# Shaping a minibinder against a DUF2513 domain-containing protein

The starting design is a 64-residue helical minibinder, and it has no reliably predicted position on its target, a DUF2513 domain-containing protein. Every structure and binding effect described here is computed, not measured.

Target sequence: MKLNEDCVRAVLLDVENEYQFGSFLHLKDFEESQSSKFSKEEIEYTIIRLEEAGFIIATIDWVNARPFYVSVGSLTWKGHEFLDNVRDSKVWSETKVVASKVGSVSLSMLATIASSVITKSLGLN

Starting binder: NKEKERRIRKMREAIEEYVRALKERLPPDSPEFQAHLLEFYKRDAQPLGFEKEFEEVKKRVLSE

Modelled complex:
């Protein structure tokens, strides 16, 4: 299963916009905002990878190698930093173009590319 | 008061979703089923003060 960069950005925006102390986001909350664009499996996979990479605080429960429960708390510092870089639509578009030239990229590499796009923009655009 | 009611409702929905999803995947009388329920209780309900809501929703869904 392949990581969808647009789903990454959308999930992070949902977490930022919806997070409140004393509550959690669940898969249903992301489906309500995102199901027209992304499948349930894409959203689940994205959350799993974001938690693994340290962009969000989340709990995923598994039965028979399948996720059955997802609870998302907040963005981490790393998640905030990435989202701030890719919030601008022009930066995001360029980040995706650069990432596509490399083929499959990790979340860490995607974050590095986004930071590079901003640095280049300050000097060239 | 409305904010408290919203939090209770969201917690009840989360508990229901959890128990129903677990019922679809494991027999309710299995050790694995009970272990998952205990972990959810200790992690997600008890620390936020939703012990009552957890027991009420769990009991309702398991009795269906």
């Amino acid at each position: 299963m392949k990581l969808n960069e647009d789903c990454v950005r959308a999930v992070l925006l949902d977490v930022e916009n919806e997070y409140q102390f004393g509550s959690f986001l669940h898969l249903k909350d992301f489906e309500e905002s995102q199901s027209s664009k992304f499948s349930k499996e894409e959203i689940e996979y994205t959350i799993i990878r974001l938690e693994e990479a340290g962009f969000i605080i989340a709990t995923i429960d598994w039965v028979n190698a399948r996720p059955f429960y997802v609870s998302v708390g907040s963005l981490t510092w790393k998640g905030h930093e990435f989202l701030d870089n890719v919030r601008d639509s022009k930066v995001w578009s360029e980040t995706k173009v650069v990432a596509s030239k490399v083929g499959s990229v990790s979340l860490s590499m995607l974050a590095t590319i986004a930071s590079s796009v901003i640095t280049k923009s300050l000097g060239l655009n | 008061n409305k904010e408290k009611e919203r939090r209770i409702r969201k917690m009840r929905e989360a508990i229901e979703e959890y128990v129903r999803a677990l019922k679809e995947r494991l027999p309710p009388d299995s050790p694995e089923f009970q272990a998952h329920l205990l972990e959810f209780y200790k992690r997600d309900a008890q620390p936020l003060g939703f012990e009552k809501e957890f027991e009420e929703v769990k009991k309702r869904v398991l009795s269906e």

Each variant makes one or more swaps in the parent, the best binder so far.

## 1. Y18->R + R25->K

Is Y18->R + R25->K predicted to make the binder less effective?

Result: Yes, less effective. Both swaps lie in the binder's first helix, where an aromatic ring gives way to a flexible, positive side chain and one basic residue replaces another. Neither design can be placed reliably on the target, so contacts cannot explain the decline. The starting design remains the parent.

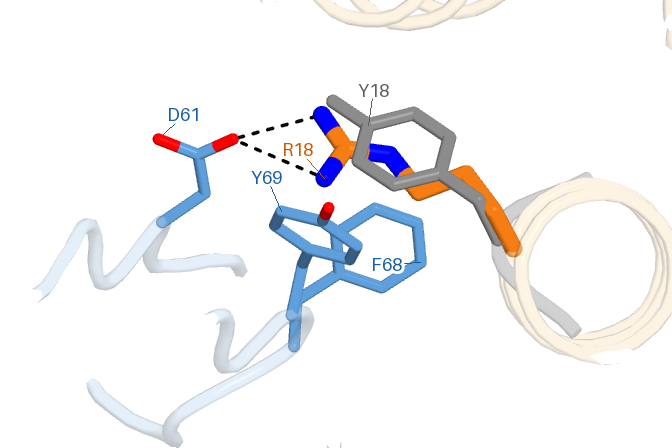
Y18->R near target D61, F68 and Y69, with the old side chain in gray, the new one in orange and target residues in blue. The close-ups each come from a single predicted structure, whose polar contacts are dashed; only those that persist from model to model count as bonds in the text.

## 2. L22->F + L26->S

Is predicted binding worse or better with L22->F + L26->S?

Result: Worse. One leucine, in the first helix, becomes a bulkier aromatic residue, while another, in the following loop, becomes small and polar. The binder's placement stays uncertain, and neither swap can be singled out. Both are dropped.

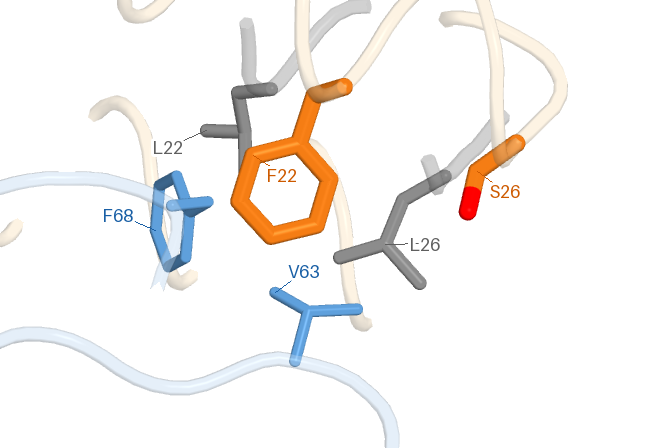
L22->F + L26->S with target V63 and F68.

## 3. Y18->I

Is Y18->I expected to be favorable or unfavorable for binding?

Result: Unfavorable. Isoleucine is hydrophobic, but it branches close to the backbone of the first helix and lacks tyrosine's flat ring. The missing ring may matter, though there are no dependable contacts to check this against. The parent keeps its tyrosine.

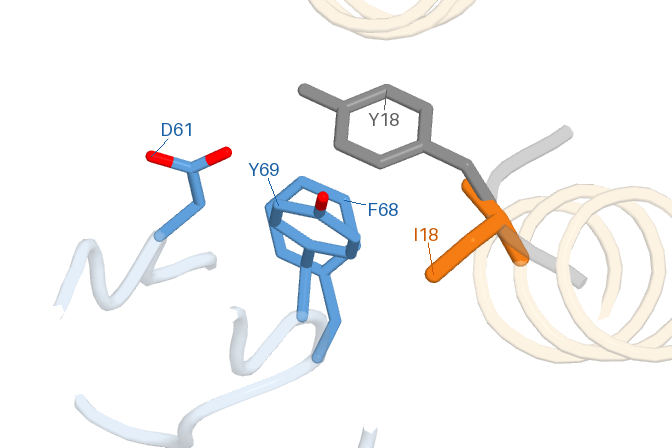
Y18->I with target D61, F68 and Y69.

## 4. F40->W + R43->Y

How does predicted affinity change with F40->W + R43->Y?

Result: It falls. The binder's second helix gains aromatic bulk and gives up a positive charge. There is still no trustworthy arrangement of the two proteins, so the cause is unknown and the parent is unchanged.

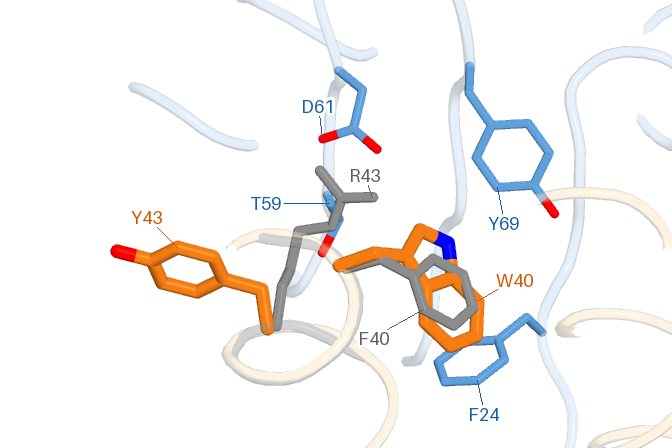
F40->W + R43->Y with target F24, T59, D61 and Y69, the old binder overlaid on the new pose.

## 5. E17->I + A21->G

Does E17->I + A21->G make the modeled binder less effective?

Result: No, far more effective. The binder now takes up a well-defined position. On its first helix, I17 rests against target H26 and Y69, while G21 just grazes target F68.

A hydrophobic side chain plausibly suits those two rings better than a charged glutamate, and removing alanine's methyl group may leave room for target F68. The swaps arrive together, so neither can claim the gain alone. Both pass into the new parent.

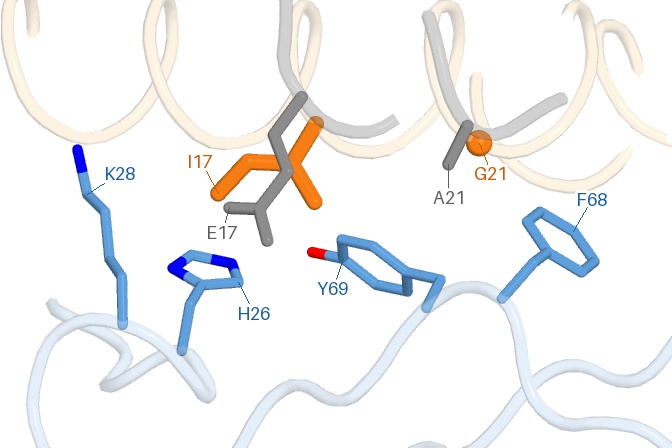
E17->I + A21->G with target H26, K28, F68 and Y69.

## 6. E39->K

Is binding expected to be worse or better with E39->K?

Result: Better. In the parent, E39 on the second helix holds a negative charge close to another, that of target D61. Lysine turns this likely repulsion into a salt bridge, a pairing of opposite charges. Binder Y18 also gains a hydrogen bond to the same aspartate. Matching the target's charge probably explains the improvement, and K39 is carried forward.

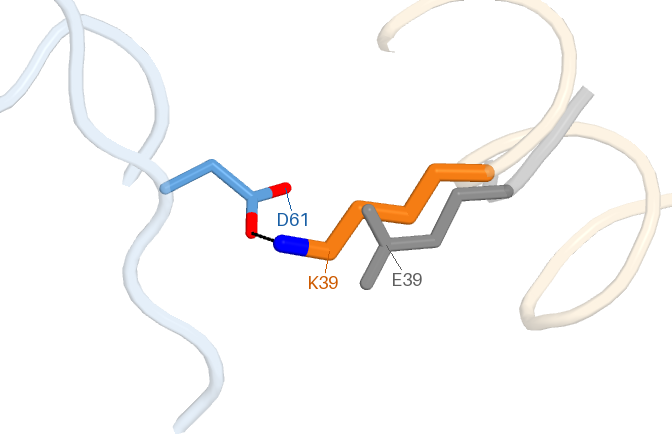
E39->K beside target D61.

## 7. Y18->M + F40->I

Do the predictions find Y18->M + F40->I favorable or unfavorable?

Result: Unfavorable. The parent's Y18 hydrogen-bonds to target D61 and lies against target D61, F68 and Y69. Methionine keeps only the Y69 contact. On the second helix, binder F40 meets target Y69, whereas I40 meets F68, and binder H36 loses its own contact with F68.

New hydrogen bonds, from binder K10 to the backbone of target F24 and from binder E13 to target H26, do not make up the difference. Removing two rings probably loosens the fit to this aromatic patch. The parent stays.

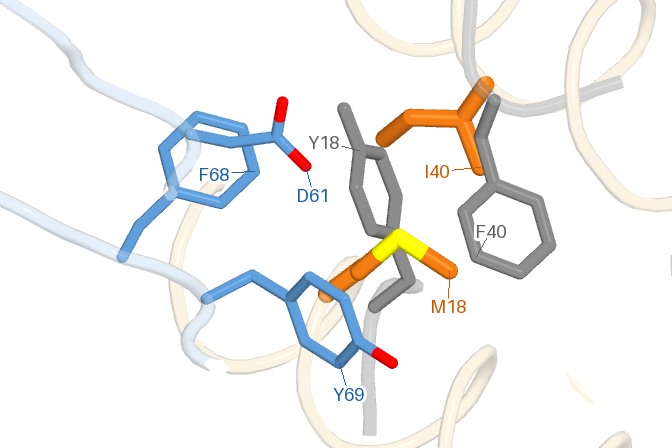
Y18->M + F40->I with target D61, F68 and Y69.

## 8. L22->F + R43->Y

What happens to predicted affinity with L22->F + R43->Y?

Result: It falls sharply. In the parent, L22 sits against target F68 and R43 forms a salt bridge with target D61. After the swaps, the binder no longer has a dependable placement. Phenylalanine may crowd a space that fits leucine, and neutral tyrosine cannot replace arginine's charge. Either or both could be responsible, and neither is kept.

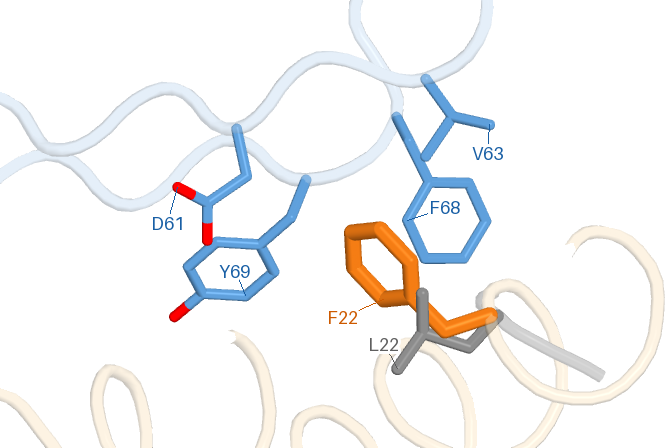
The L22->F swap with target D61, V63, F68 and Y69.

## 9. L48->Q

Is L48->Q expected to leave the binder less effective?

Result: No, about equally effective. Binder L48, on the second helix, makes no consistent contact with the target, and glutamine only brushes target F24. Elsewhere, binder E13 comes to rest against target K28. Position 48 seems peripheral enough to accept either a hydrophobic or a polar side chain. With no clear gain, the parent keeps leucine.

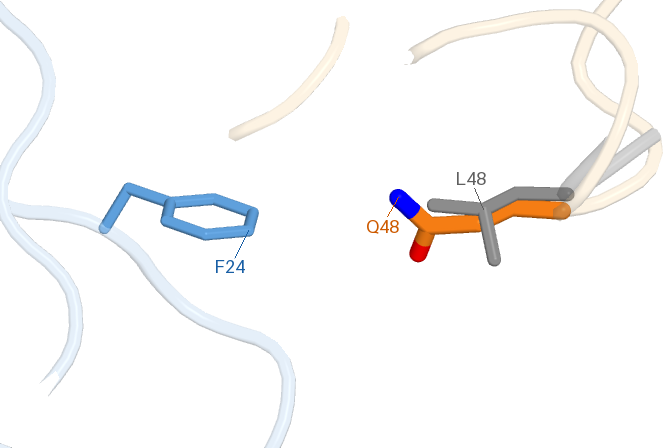
L48->Q near target F24.

## 10. E3->K + R6->K

Is computed binding worse or better with E3->K + R6->K?

Result: Neither; it is essentially unchanged. Near the start of the first helix, binder E3 skims target F21, a contact that K3 does not maintain. Binder R6 leans on target Q20 and hydrogen-bonds to Q20, S23 and the backbone of F21. Lysine retains only the bond to Q20.

Meanwhile, binder K10 gains a hydrogen bond to the backbone of target F24. That may compensate, or the lost bonds may be worth little because water competes for them. The parent stands.

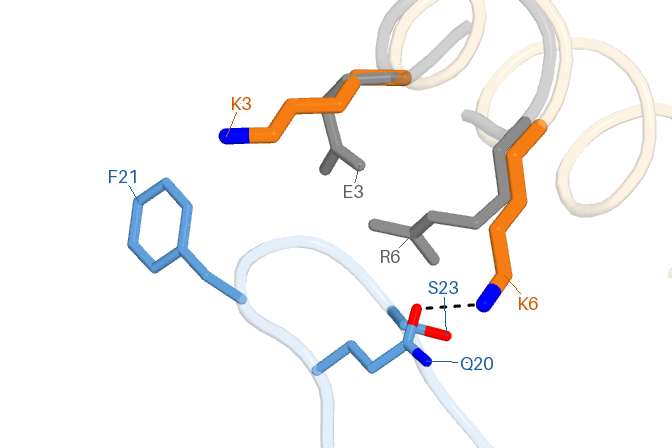
E3->K + R6->K with target Q20, F21 and S23.

## 11. Y18->L

Is Y18->L favorable or unfavorable for predicted binding?

Result: Unfavorable. Leucine still reaches target F68 and Y69, but it loses both the hydrogen bond and the packing that tyrosine makes with target D61. This single swap ties the decline to binder position 18, although it removes the ring and the hydroxyl at once and cannot separate their roles. It is not adopted.

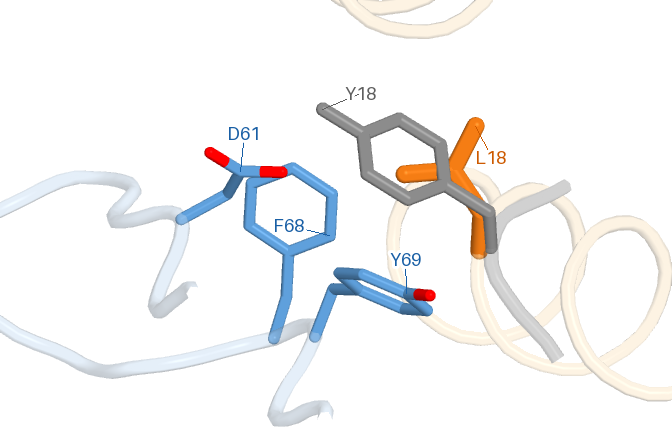
Y18->L with target D61, F68 and Y69.

## 12. Y18->F + R25->V

How does predicted affinity respond to Y18->F + R25->V?

Result: It rises. Binder F18 has no hydroxyl to bond with target D61, yet its ring still lies against target D61, F68 and Y69. At the end of the first helix, V25 keeps arginine's contacts with target V63 and F68 and adds one with target R66.

Valine may help by offering a compact nonpolar surface and removing a positive charge near that target arginine. The credit cannot be divided, but comparison with variant 11 suggests that the ring at position 18 matters more than the hydrogen bond. Both swaps enter the parent.

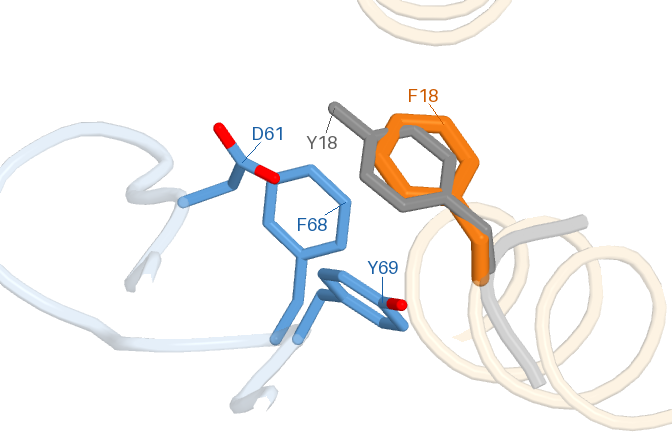
The Y18->F swap with target D61, F68 and Y69.

## 13. F18->M + H36->W

Is F18->M + H36->W predicted to render the binder less effective?

Result: Yes, far less effective. Binder M18 holds on to target F68 and Y69 but loses D61. On the second helix, W36 keeps histidine's contacts with target V63 and F68 and also reaches D61. At the same time, binder K39 loses its salt bridge to that aspartate, and binder R43 parts from target T59.

The large tryptophan may disturb the charge pairing, while losing the ring at position 18 probably adds its own cost. Both swaps are discarded.

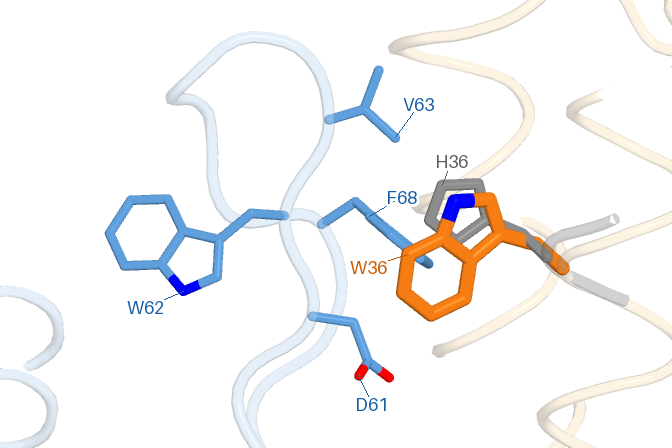
The H36->W swap with target D61, W62, V63 and F68.

## 14. I17->V + L26->F

Does modeled binding get worse or better with I17->V + L26->F?

Result: Much worse. The swapped residues keep their partners: binder V17 still meets target H26 and Y69, and F26 in the loop still meets target V63. The losses appear elsewhere, as binder V25 leaves target F68 and binder H36 leaves target V63. A smaller side chain at one site and a larger one at the other may shift how the binder sits. The parent is retained.

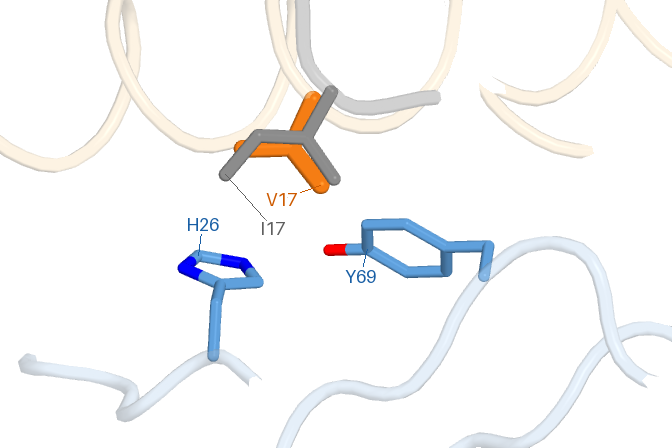
The I17->V swap with target H26 and Y69.

## 15. V25->F + H36->Y

Is the computed effect of V25->F + H36->Y favorable or unfavorable?

Result: Unfavorable. Binder F25 touches target V63, R66 and F68, just as valine does. Binder Y36 preserves the contacts with target V63 and F68 and adds a hydrogen bond to the backbone of target W62. These contacts do not explain the decline, though the larger side chains may fit less comfortably. Neither swap is kept.

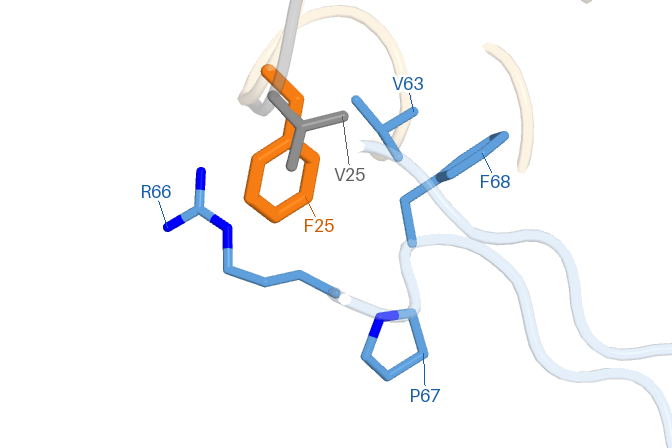
The V25->F swap with target V63, R66, P67 and F68.

## 16. G21->P

What does G21->P do to predicted affinity?

Result: Predicted affinity falls. Proline presses against target F68, which glycine only grazes, but binder V25 loses its contact with that ring. Proline also lacks the backbone hydrogen needed for regular helical bonding, so it may distort the first helix as well as take up room. Glycine stays in the parent.

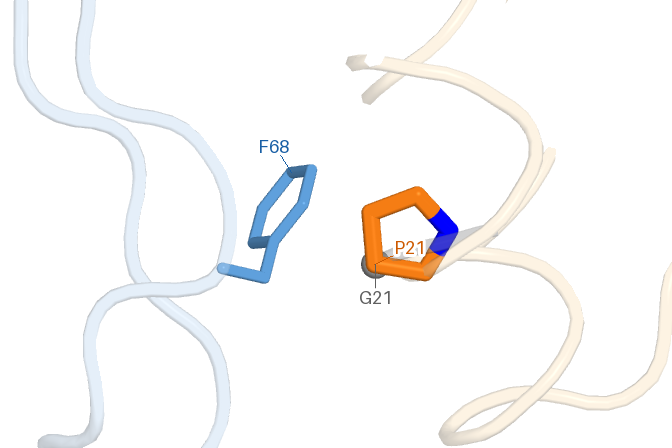
G21->P beside target F68.

## 17. I17->Q

Does I17->Q make the binder less effective in the predictions?

Result: Yes, much less effective. Binder I17 spans target H26 and Y69, whereas glutamine meets only H26. Farther away, binder E13 loses its salt bridge with target K28, and binder R43 loses contact with target T59. A polar amide seems a poor substitute for a hydrophobic side chain that helps seat the binder. The swap is dropped.

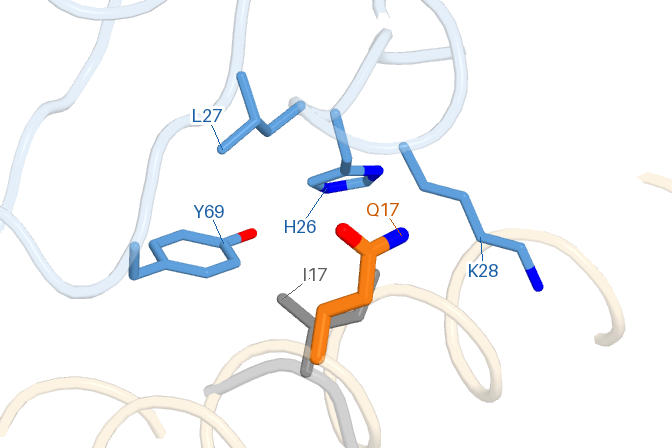
I17->Q with target H26, L27, K28 and Y69.

## What this target wants from a binder

The best design is variant 12, which carries E17->I + Y18->F + A21->G + R25->V + E39->K. It has a confidently modeled interface and is predicted to bind far better than the starting design.

Final binder: NKEKERRIRKMREAIEIFVRGLKEVLPPDSPEFQAHLLKFYKRDAQPLGFEKEFEEVKKRVLSE

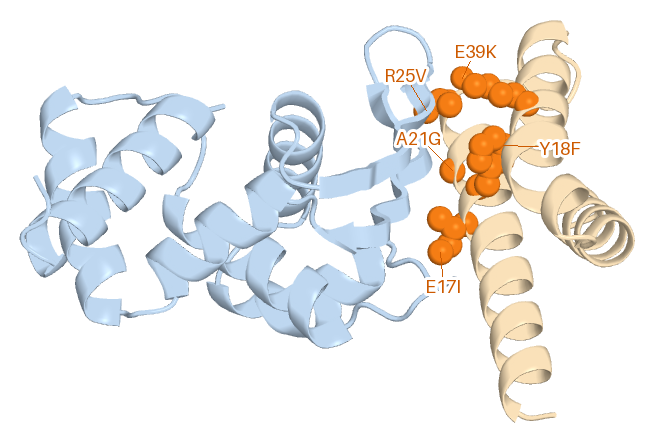
The final complex, with the target in pale blue, the binder in pale orange and side chains that differ from the start as orange spheres.

The predictions favor a closely fitted, largely nonpolar surface over the target's strand residues V63, F68 and Y69. On the binder, that means isoleucine at 17 against target H26 and Y69, an aromatic ring at 18, and apparently a tiny residue at 21 and a compact hydrophobic one at 25. Binder L22, L26, H36 and F40 complete this surface. Every variant that alters them fares worse, though always with a second swap present.

Around this patch, the predictions favor complementary charges: binder K39 and R43 pair with target D61, and binder E13 with target K28. Binder R6 hydrogen-bonds to target Q20 and S23, but this position appears tolerant, as do binder positions 3 and 48.

The predictions argue against an acidic residue at binder position 39, glutamine at 17, a non-aromatic side chain at 18 and proline at 21. Less certainly, they disfavor extra bulk at 22, 25, 26 and 36, even where the larger residue adds a contact.